# A nanobody interface on AP complex subunit sigma

The surface this nanobody covers on vertebrate AP complex subunit sigma runs from a hydrophobic pocket between strands and helices, across a loop and a partly acidic helix, to a helical stretch near the C-terminus. All structures here are computed rather than measured, as is every verdict on whether a change strengthens, weakens or maintains binding.

Target sequence: MLRFVLLFSRQGKLRLQQWYRAGAERDKRKAARELMQAVLARKPKMCSFLEWGELKVVYKRYASLYFCCAIEGADNELLTLELIHRYVELLDKYFGSVCELDIIFNFEKAYFILDEFVMGGEIQDTSKKSVLKAIEQADLLQEEDESPRSVLEEMGLA

Starting nanobody: QVQLVETGGGLVQAGGSLRLSCAASGSTSNIILMGWFRQAPGKEREFVATIRWSGGRTYYADSVKGRFTISRDNGKNMVYLQMHSLKPEDTAIYYCAAWVRKDGEPFSEEMYWGQGTQVTVSS

In silico complex, binder last:
Amino acid sequence: MLRFVLLFSRQGKLRLQQWYRAGAERDKRKAARELMQAVLARKPKMCSFLEWGELKVVYKRYASLYFCCAIEGADNELLTLELIHRYVELLDKYFGSVCELDIIFNFEKAYFILDEFVMGGEIQDTSKKSVLKAIEQADLLQEEDESPRSVLEEMGLA
Amino acid sequence: QVQLVETGGGLVQAGGSLRLSCAASGSTSNIILMGWFRQAPGKEREFVATIRWSGGRTYYADSVKGRFTISRDNGKNMVYLQMHSLKPEDTAIYYCAAWVRKDGEPFSEEMYWGQGTQVTVSS
């Protein structure tokens, strides 16, 4: 079972966090901070897998962003890498040439896209086309208005 | 690869209007979005507005929402910032920015800046 997903920048700025198990917010903040530090300290050639307490962590860097999944000991790391790849492909297809600003400005949409193929920590066996169609239908039913934070600060440039 | 040139800055009275233009040249086929930032003396550069090249979705800083409008002309590789109800606090150097996708990989964008154009709003 997938226990949580983190998306964070090279500067350690958390862009998305999804937790599939109940827990105290203090414990979640500590786990996220410690895992980000551990992943960011790893050299570029190191393996995309690491043991982290009783969990296994699977991560992948896509240029400026790290995609990080924590799974239980019996779960398959390679399938988890495929999950990360599928999520990135969905983001790229939805936004059209996805960039970090799309996540910053549309963090709720990034969560919604993840939720369409991961439910309660279980990966849904749905096609990318089916997921994109469901997202398009949800977009027709809602209006989105965002007040962005300082973009340079969010990107770590200021 | 991408060069940005701003025009349209100047001196204007509070409550007035001004329109900034930014021309993109060079390798413009991979532009993802363009936008405006500004920097007042002694302050850090801050976000003003962006527009996505495809589809035209816009985002604004809260400080300019309702007063500024960003628009684009893809055929001319131009982005515009129409400023209304200008305040002395809007005084800054306004920089055009572009995010350009590198090598087709997700999240691989590079950011380019123009030289900036001065906007001065007198009270």

Numbering is sequential along each chain rather than by an antibody scheme. Each variant derives from the best design so far, called the template.

## CDR3 and its surroundings

The Pro106Gly/Ser108Leu variant is predicted to be a far weaker binder than the starting design, which remains the template. Binder Pro106 rests against target Val88 and Asp92, while binder Ser108 only grazes target Ala63. The variant cannot be placed reliably, so its contacts are unknown. Glycine may loosen a loop that proline stiffens, or leucine may crowd it.

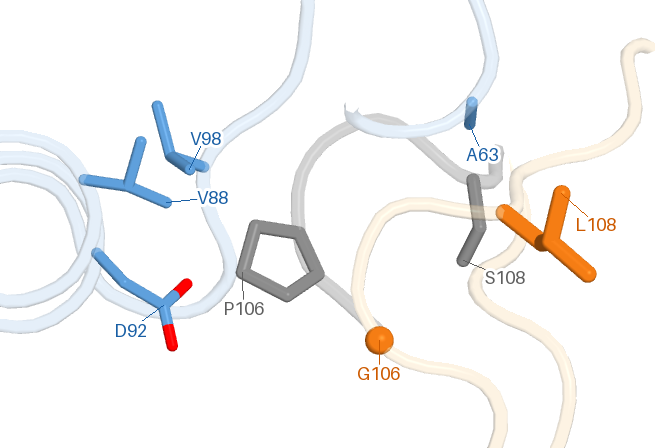
Pro106Gly/Ser108Leu laid onto the template's pose, with old side chains in gray, new ones in orange, and target Ala63, Val88, Asp92 and Val98 in blue. Dashes in these pictures mark polar contacts in a single prediction; the text counts only contacts that most of the models share.

If Met111Ile is introduced, binding is expected to improve. The binder's methionine only brushes target Met155 and Leu157, whereas isoleucine packs against Met155. A branched, less flexible side chain probably settles more readily on this hydrophobic patch. The change is carried forward.

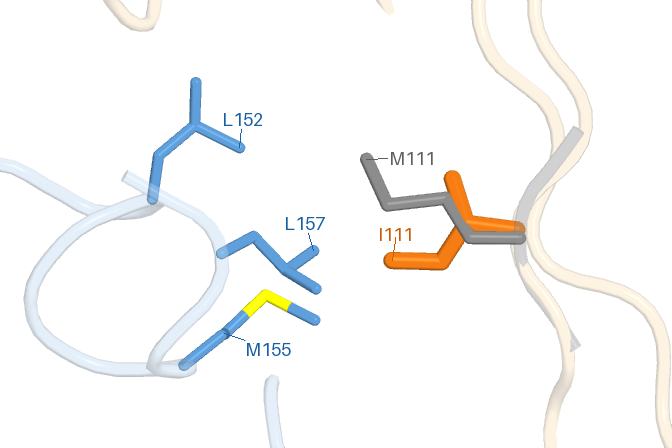
Met111Ile beside target Leu152, Met155 and Leu157.

## CDR1 and CDR2 at the central loop

With Ile32Ala/Leu33Ile/Arg52Lys, the nanobody may well bind more avidly, according to the prediction. In CDR1, Ala32 keeps the contact with target Ser97 but gives up Cys99, while binder Ile33 adds target Cys99 to the Leu101 contact that leucine made. In CDR2, Lys52 preserves arginine's salt bridge to target Asp102 and its hydrogen bonds to the Gly96 and Ser97 backbone, trading contacts with Phe95 for packing against Asp102.

Elsewhere, binder Tyr59 and Arg101 gain packing against target Asn106 and Cys99, respectively, and binder Pro106 loses target Asp92. The fit around the target loop may be closer, although no single change can be credited. All three enter the template.

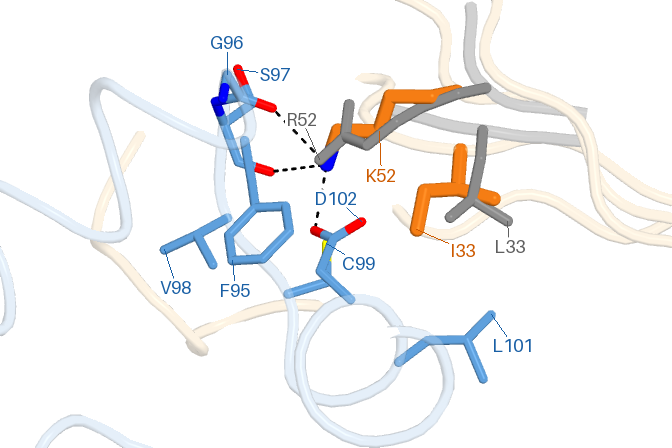
Arg52Lys and Leu33Ile with target Phe95 through Cys99, Leu101 and Asp102.

## Margins of CDR3 and CDR2

Against this target, Ser108Gly/Glu110Thr is computed to be a better binder than the template. Binder position 108 still only skims target Ala63, and position 110 has no lasting contact before or after, although binder Pro106 regains target Asp92. The contacts explain little: glycine might ease the turn, and removing glutamate might suit an acidic target surface. Both changes are kept.

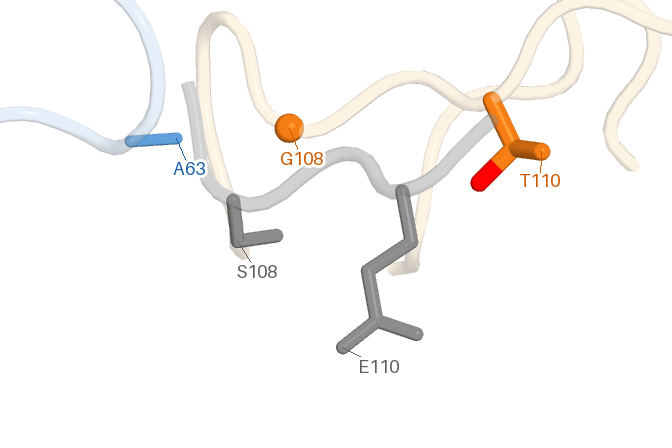
Ser108Gly/Glu110Thr with target Ala63.

The Thr58Leu variant is about equal to the template in predicted binding. The CDR2 threonine scarcely reaches target Glu144, and leucine finds no steady partner, suggesting that this side chain contributes little. Threonine stays.

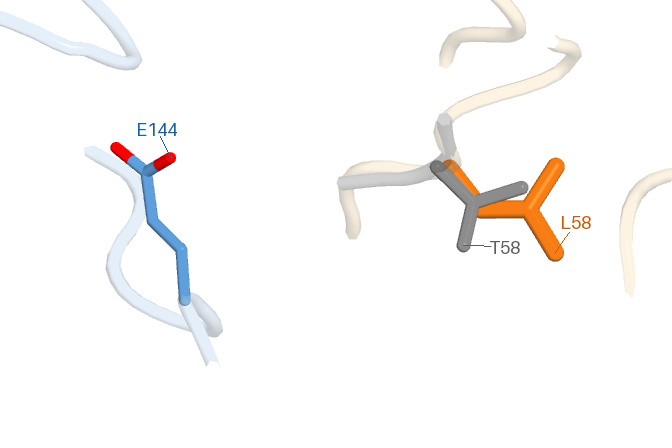
Thr58Leu with target Glu144.

## The central ridge and the pocket

If Ile33Ala/Lys52Arg/Glu109Leu is introduced, predicted binding weakens greatly, and the variant is set aside. In the template, Ile33 covers target Cys99 and Leu101, and Lys52 pairs with target Asp102. Binder Glu109 lies against target Cys99 and hydrogen-bonds to the Glu100 backbone, despite the neighbouring like charge. No dependable pose emerges for the variant. Since arginine at 52 is accommodated in the starting design, lost bulk at 33 or lost hydrogen bonding at 109 seems the likelier cause.

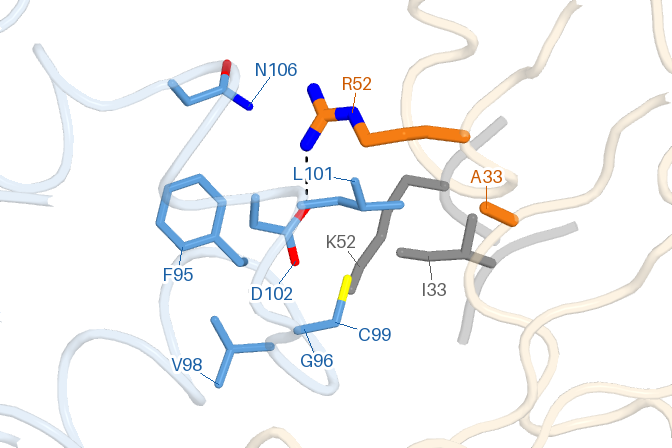
Lys52Arg and Ile33Ala with target Phe95, Gly96, Cys99, Leu101 and Asp102.

With Phe107Tyr, the nanobody is expected to bind less avidly. Binder Phe107 occupies the pocket formed by target Tyr62, Leu65, Phe67, Val98, Cys99, Glu100 and Ile103, with backbone hydrogen bonds to Ser64 and Val98. Tyrosine keeps these contacts and adds a backbone bond to Ser64, while binder Pro106 loses target Asp92. The cost plausibly lies in burying a hydroxyl among mostly nonpolar groups. Phenylalanine is retained.

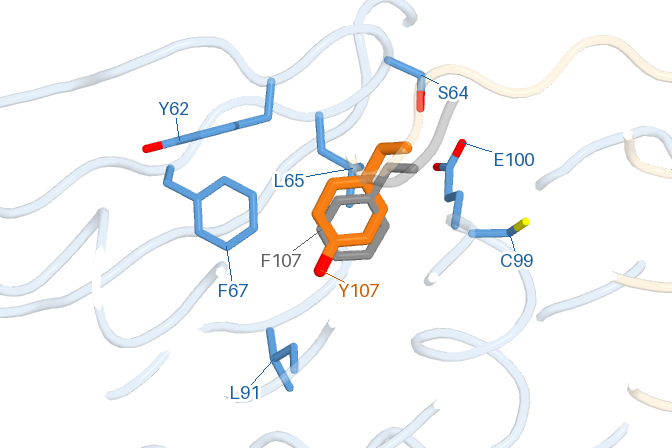
Phe107Tyr among target Tyr62, Ser64, Leu65, Phe67 and Leu91.

Toward the target, Thr50Tyr/Arg101Asn is modelled as a worse binder than the template and is not kept. In CDR2, Tyr50 adds target Leu101 to threonine's contact with Phe105. In CDR3, Asn101 hydrogen-bonds to the backbone of target Ser97 as well as Val98, but lacks arginine's salt bridge to Asp92 and its packing against Cys99. Binder Ala32 and Lys52 also pick up target Ser97 and Phe95, respectively. The lost charge pair may outweigh these gains, though the tyrosine could also be responsible.

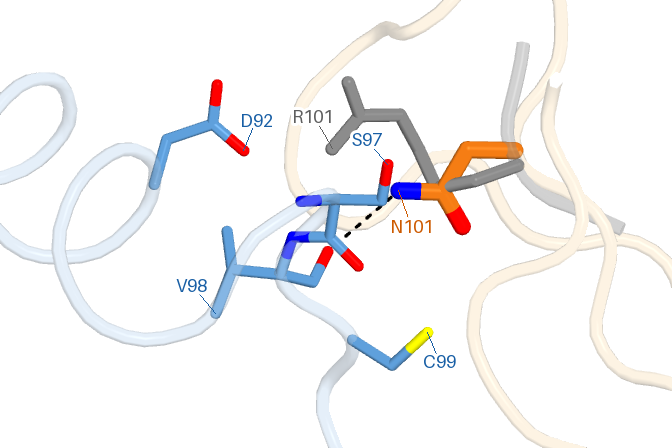
Arg101Asn with target Asp92, Ser97, Val98 and Cys99.

## CDR2 along the helix

The Tyr59Val variant is essentially no different from the template in computed binding. Valine keeps tyrosine's packing against target Phe105 but cannot form its hydrogen bond to Asn106, which therefore appears dispensable. The template is unchanged.

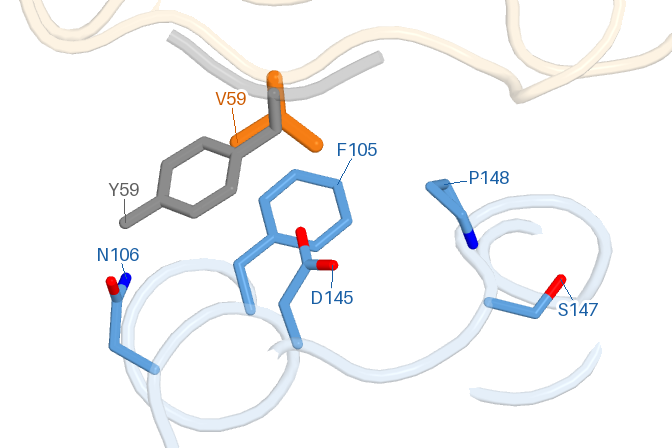
Tyr59Val with target Phe105, Asn106, Asp145, Ser147 and Pro148.

If Arg57Gly is introduced, binding is predicted to stay about the same. The binder's arginine hydrogen-bonds to target Asn106, whereas glycine makes no persistent contact. Exposed hydrogen bonds compete with water, which may explain the indifference. Arginine remains in the template.

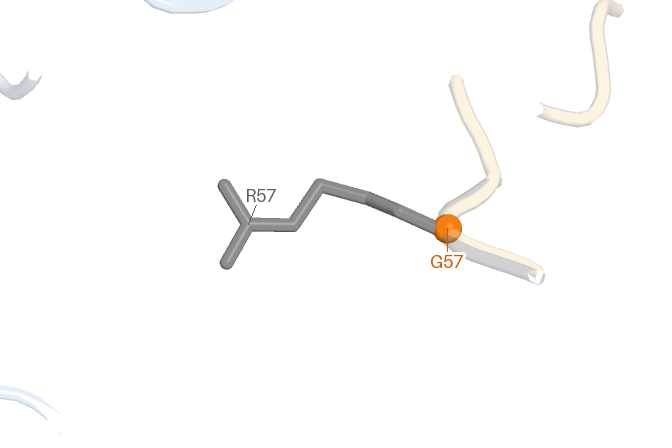
Arg57Gly, with the old binder laid onto the new pose and no target residue near enough to draw.

## In and around the pocket

With Thr50Asn/Gly108Tyr, the nanobody is expected to bind far less avidly. Binder Thr50 lies against target Phe105, but asparagine hardly reaches it or Leu101. Where glycine only grazed target Ala63, binder Tyr108 packs against Tyr62 and Ala63 and hydrogen-bonds to the latter's backbone. Its neighbour Phe107 gains target Val88 but loses its bond to Ser64, and binder Glu109 no longer sits near the charge of target Glu100. A displaced CDR3 or poorer packing at position 50 could account for the result. Neither change is kept.

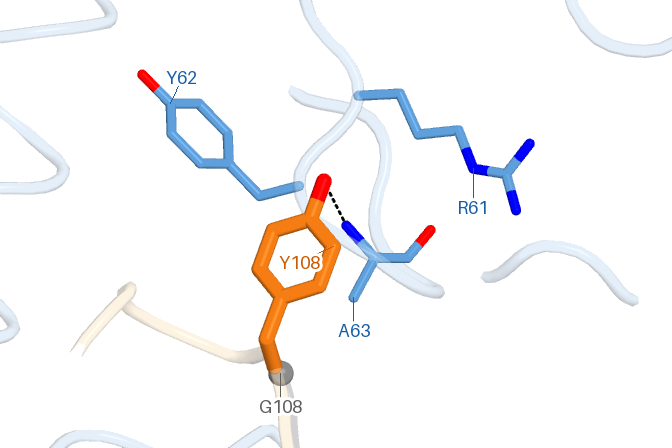
Gly108Tyr beside target Arg61, Tyr62 and Ala63.

For this target, Phe107Trp is predicted to be a far worse binder than the template and is discarded. Tryptophan reaches target Val88, but loses phenylalanine's packing against Glu100 and Ile103 and its backbone bonds to Ser64 and Val98. The larger ring apparently cannot fit without pulling the binder's backbone out of register.

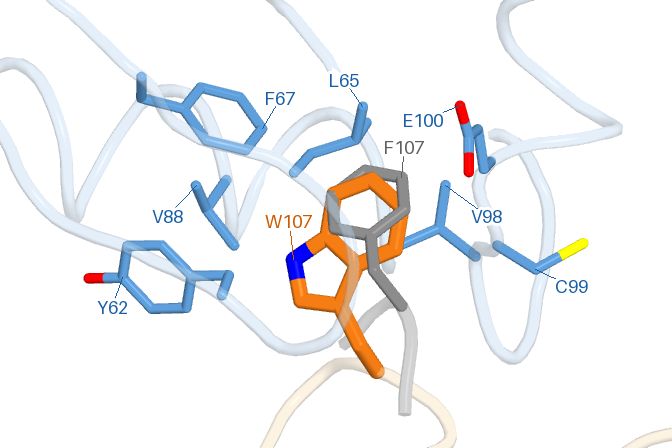
Phe107Trp among target Tyr62, Leu65, Phe67, Val88 and Val98.

The Arg57Ile/Asp103Glu/Phe107Leu variant is computed to be a much weaker binder, so the template stands. Binder position 57 loses its bond to target Asn106, a loss already tolerated with glycine, and binder position 103 makes no stable contact with either side chain. Leu107 loses target Leu65, Glu100 and the Ser64 bond, while binder Arg101 leaves target Cys99. An underfilled pocket is the likeliest explanation, although the leucine is not tested alone.

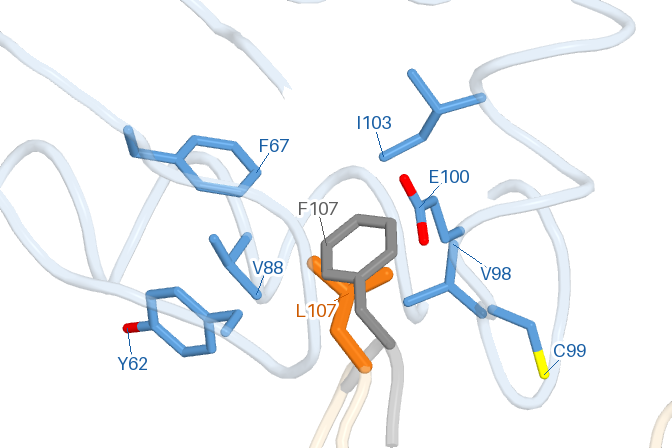
Phe107Leu among target Tyr62, Phe67, Val98, Glu100 and Ile103.

## The face around target Leu101

If Ile33Ala is introduced alone, modelled binding weakens sharply. Isoleucine spans target Cys99 and Leu101, whereas alanine holds neither. Binder Thr50 and Tyr59 now meet target Leu101, and Tyr59 bonds to target Asp102. Meanwhile, binder Arg101 loses target Cys99, and Glu109 loses its bond to the target's Glu100 backbone. Isoleucine thus seems to supply packing and also to support the seating of CDR3, and it is retained.

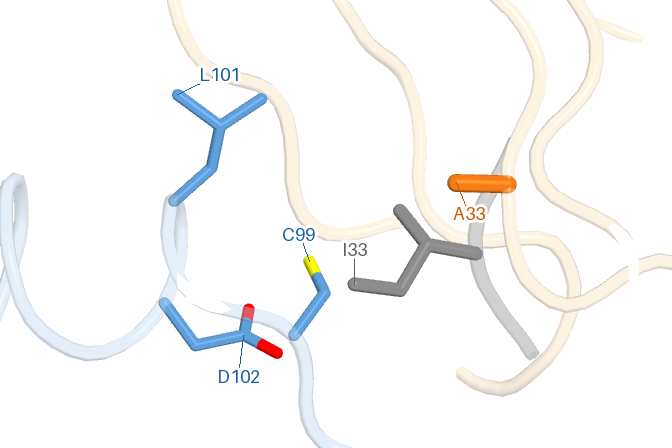
Ile33Ala with target Cys99, Leu101 and Asp102.

With Thr50Val/Ser54Gly/Tyr59Val, the prediction is that the nanobody may well bind much as before. Binder Val50 adds target Leu101 to the existing Phe105 contact, Gly54 gives up a faint touch on target Phe95, and Val59 again keeps target Phe105 without the Asn106 bond. The pose shifts, suggesting some play along CDR2. These changes are not adopted.

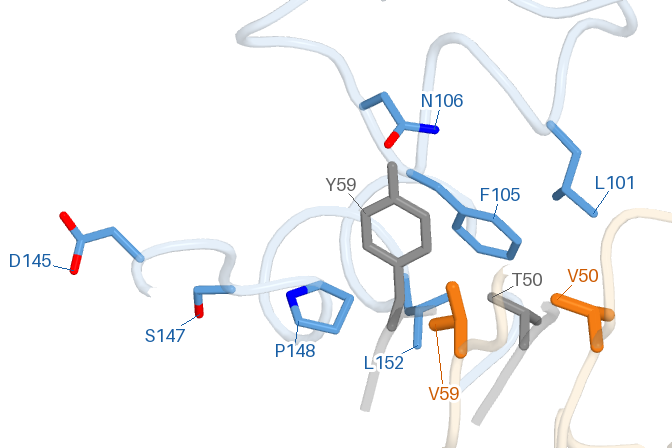
Tyr59Val and Thr50Val with target Leu101, Phe105, Asn106 and Leu152.

Against the target, Trp99Ser/Phe107Tyr is predicted to be a far poorer binder than the template and is dropped. Binder Trp99 bridges target Cys99, Leu101 and Met155, while Phe107 fills the pocket. The variant's placement is too uncertain to assign contacts. Because tyrosine alone carries a smaller penalty, removing the broad indole ring probably adds to the loss.

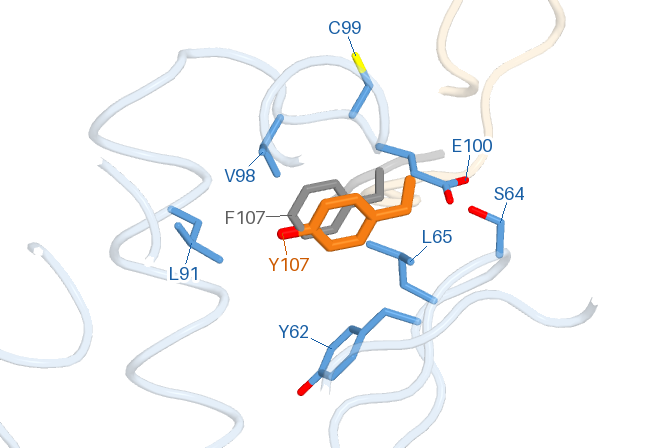
Phe107Tyr with target Tyr62, Ser64, Leu65, Leu91 and Val98.

## The interface as a whole

The best design carries Ile32Ala/Leu33Ile/Arg52Lys/Ser108Gly/Glu110Thr/Met111Ile. It is predicted to bind far better than the starting nanobody, and its interface is modelled with confidence.

Final sequence: QVQLVETGGGLVQAGGSLRLSCAASGSTSNIAIMGWFRQAPGKEREFVATIKWSGGRTYYADSVKGRFTISRDNGKNMVYLQMHSLKPEDTAIYYCAAWVRKDGEPFGETIYWGQGTQVTVSS

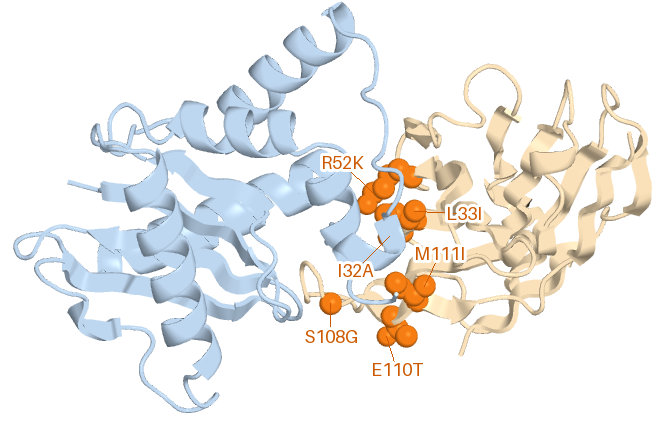
The final complex, with the target in pale blue, the binder in pale orange and side chains that differ from the start as orange spheres.

The predictions most clearly favor phenylalanine at binder position 107 in the pocket, isoleucine at 33 over target Cys99 and Leu101, and isoleucine at 111 against target Met155. Grouped changes lend less direct support to a large aromatic at binder position 99, proline at 106, glycine at 108, glutamate at 109 and threonine at 110. They likewise support the positive charges of Lys52 and Arg101, facing target Asp102 and Asp92. Framework Phe37, Arg45 and Phe47 together cover target Phe105, Val151 and Leu152, but are untested.

Binder positions 57 to 59 tolerate the single changes tried, without predicted gain. The predictions argue against enlarging, hydroxylating or probably shrinking the side chain at 107, against trimming 33 or probably 99, and, more tentatively, against bulk at 108.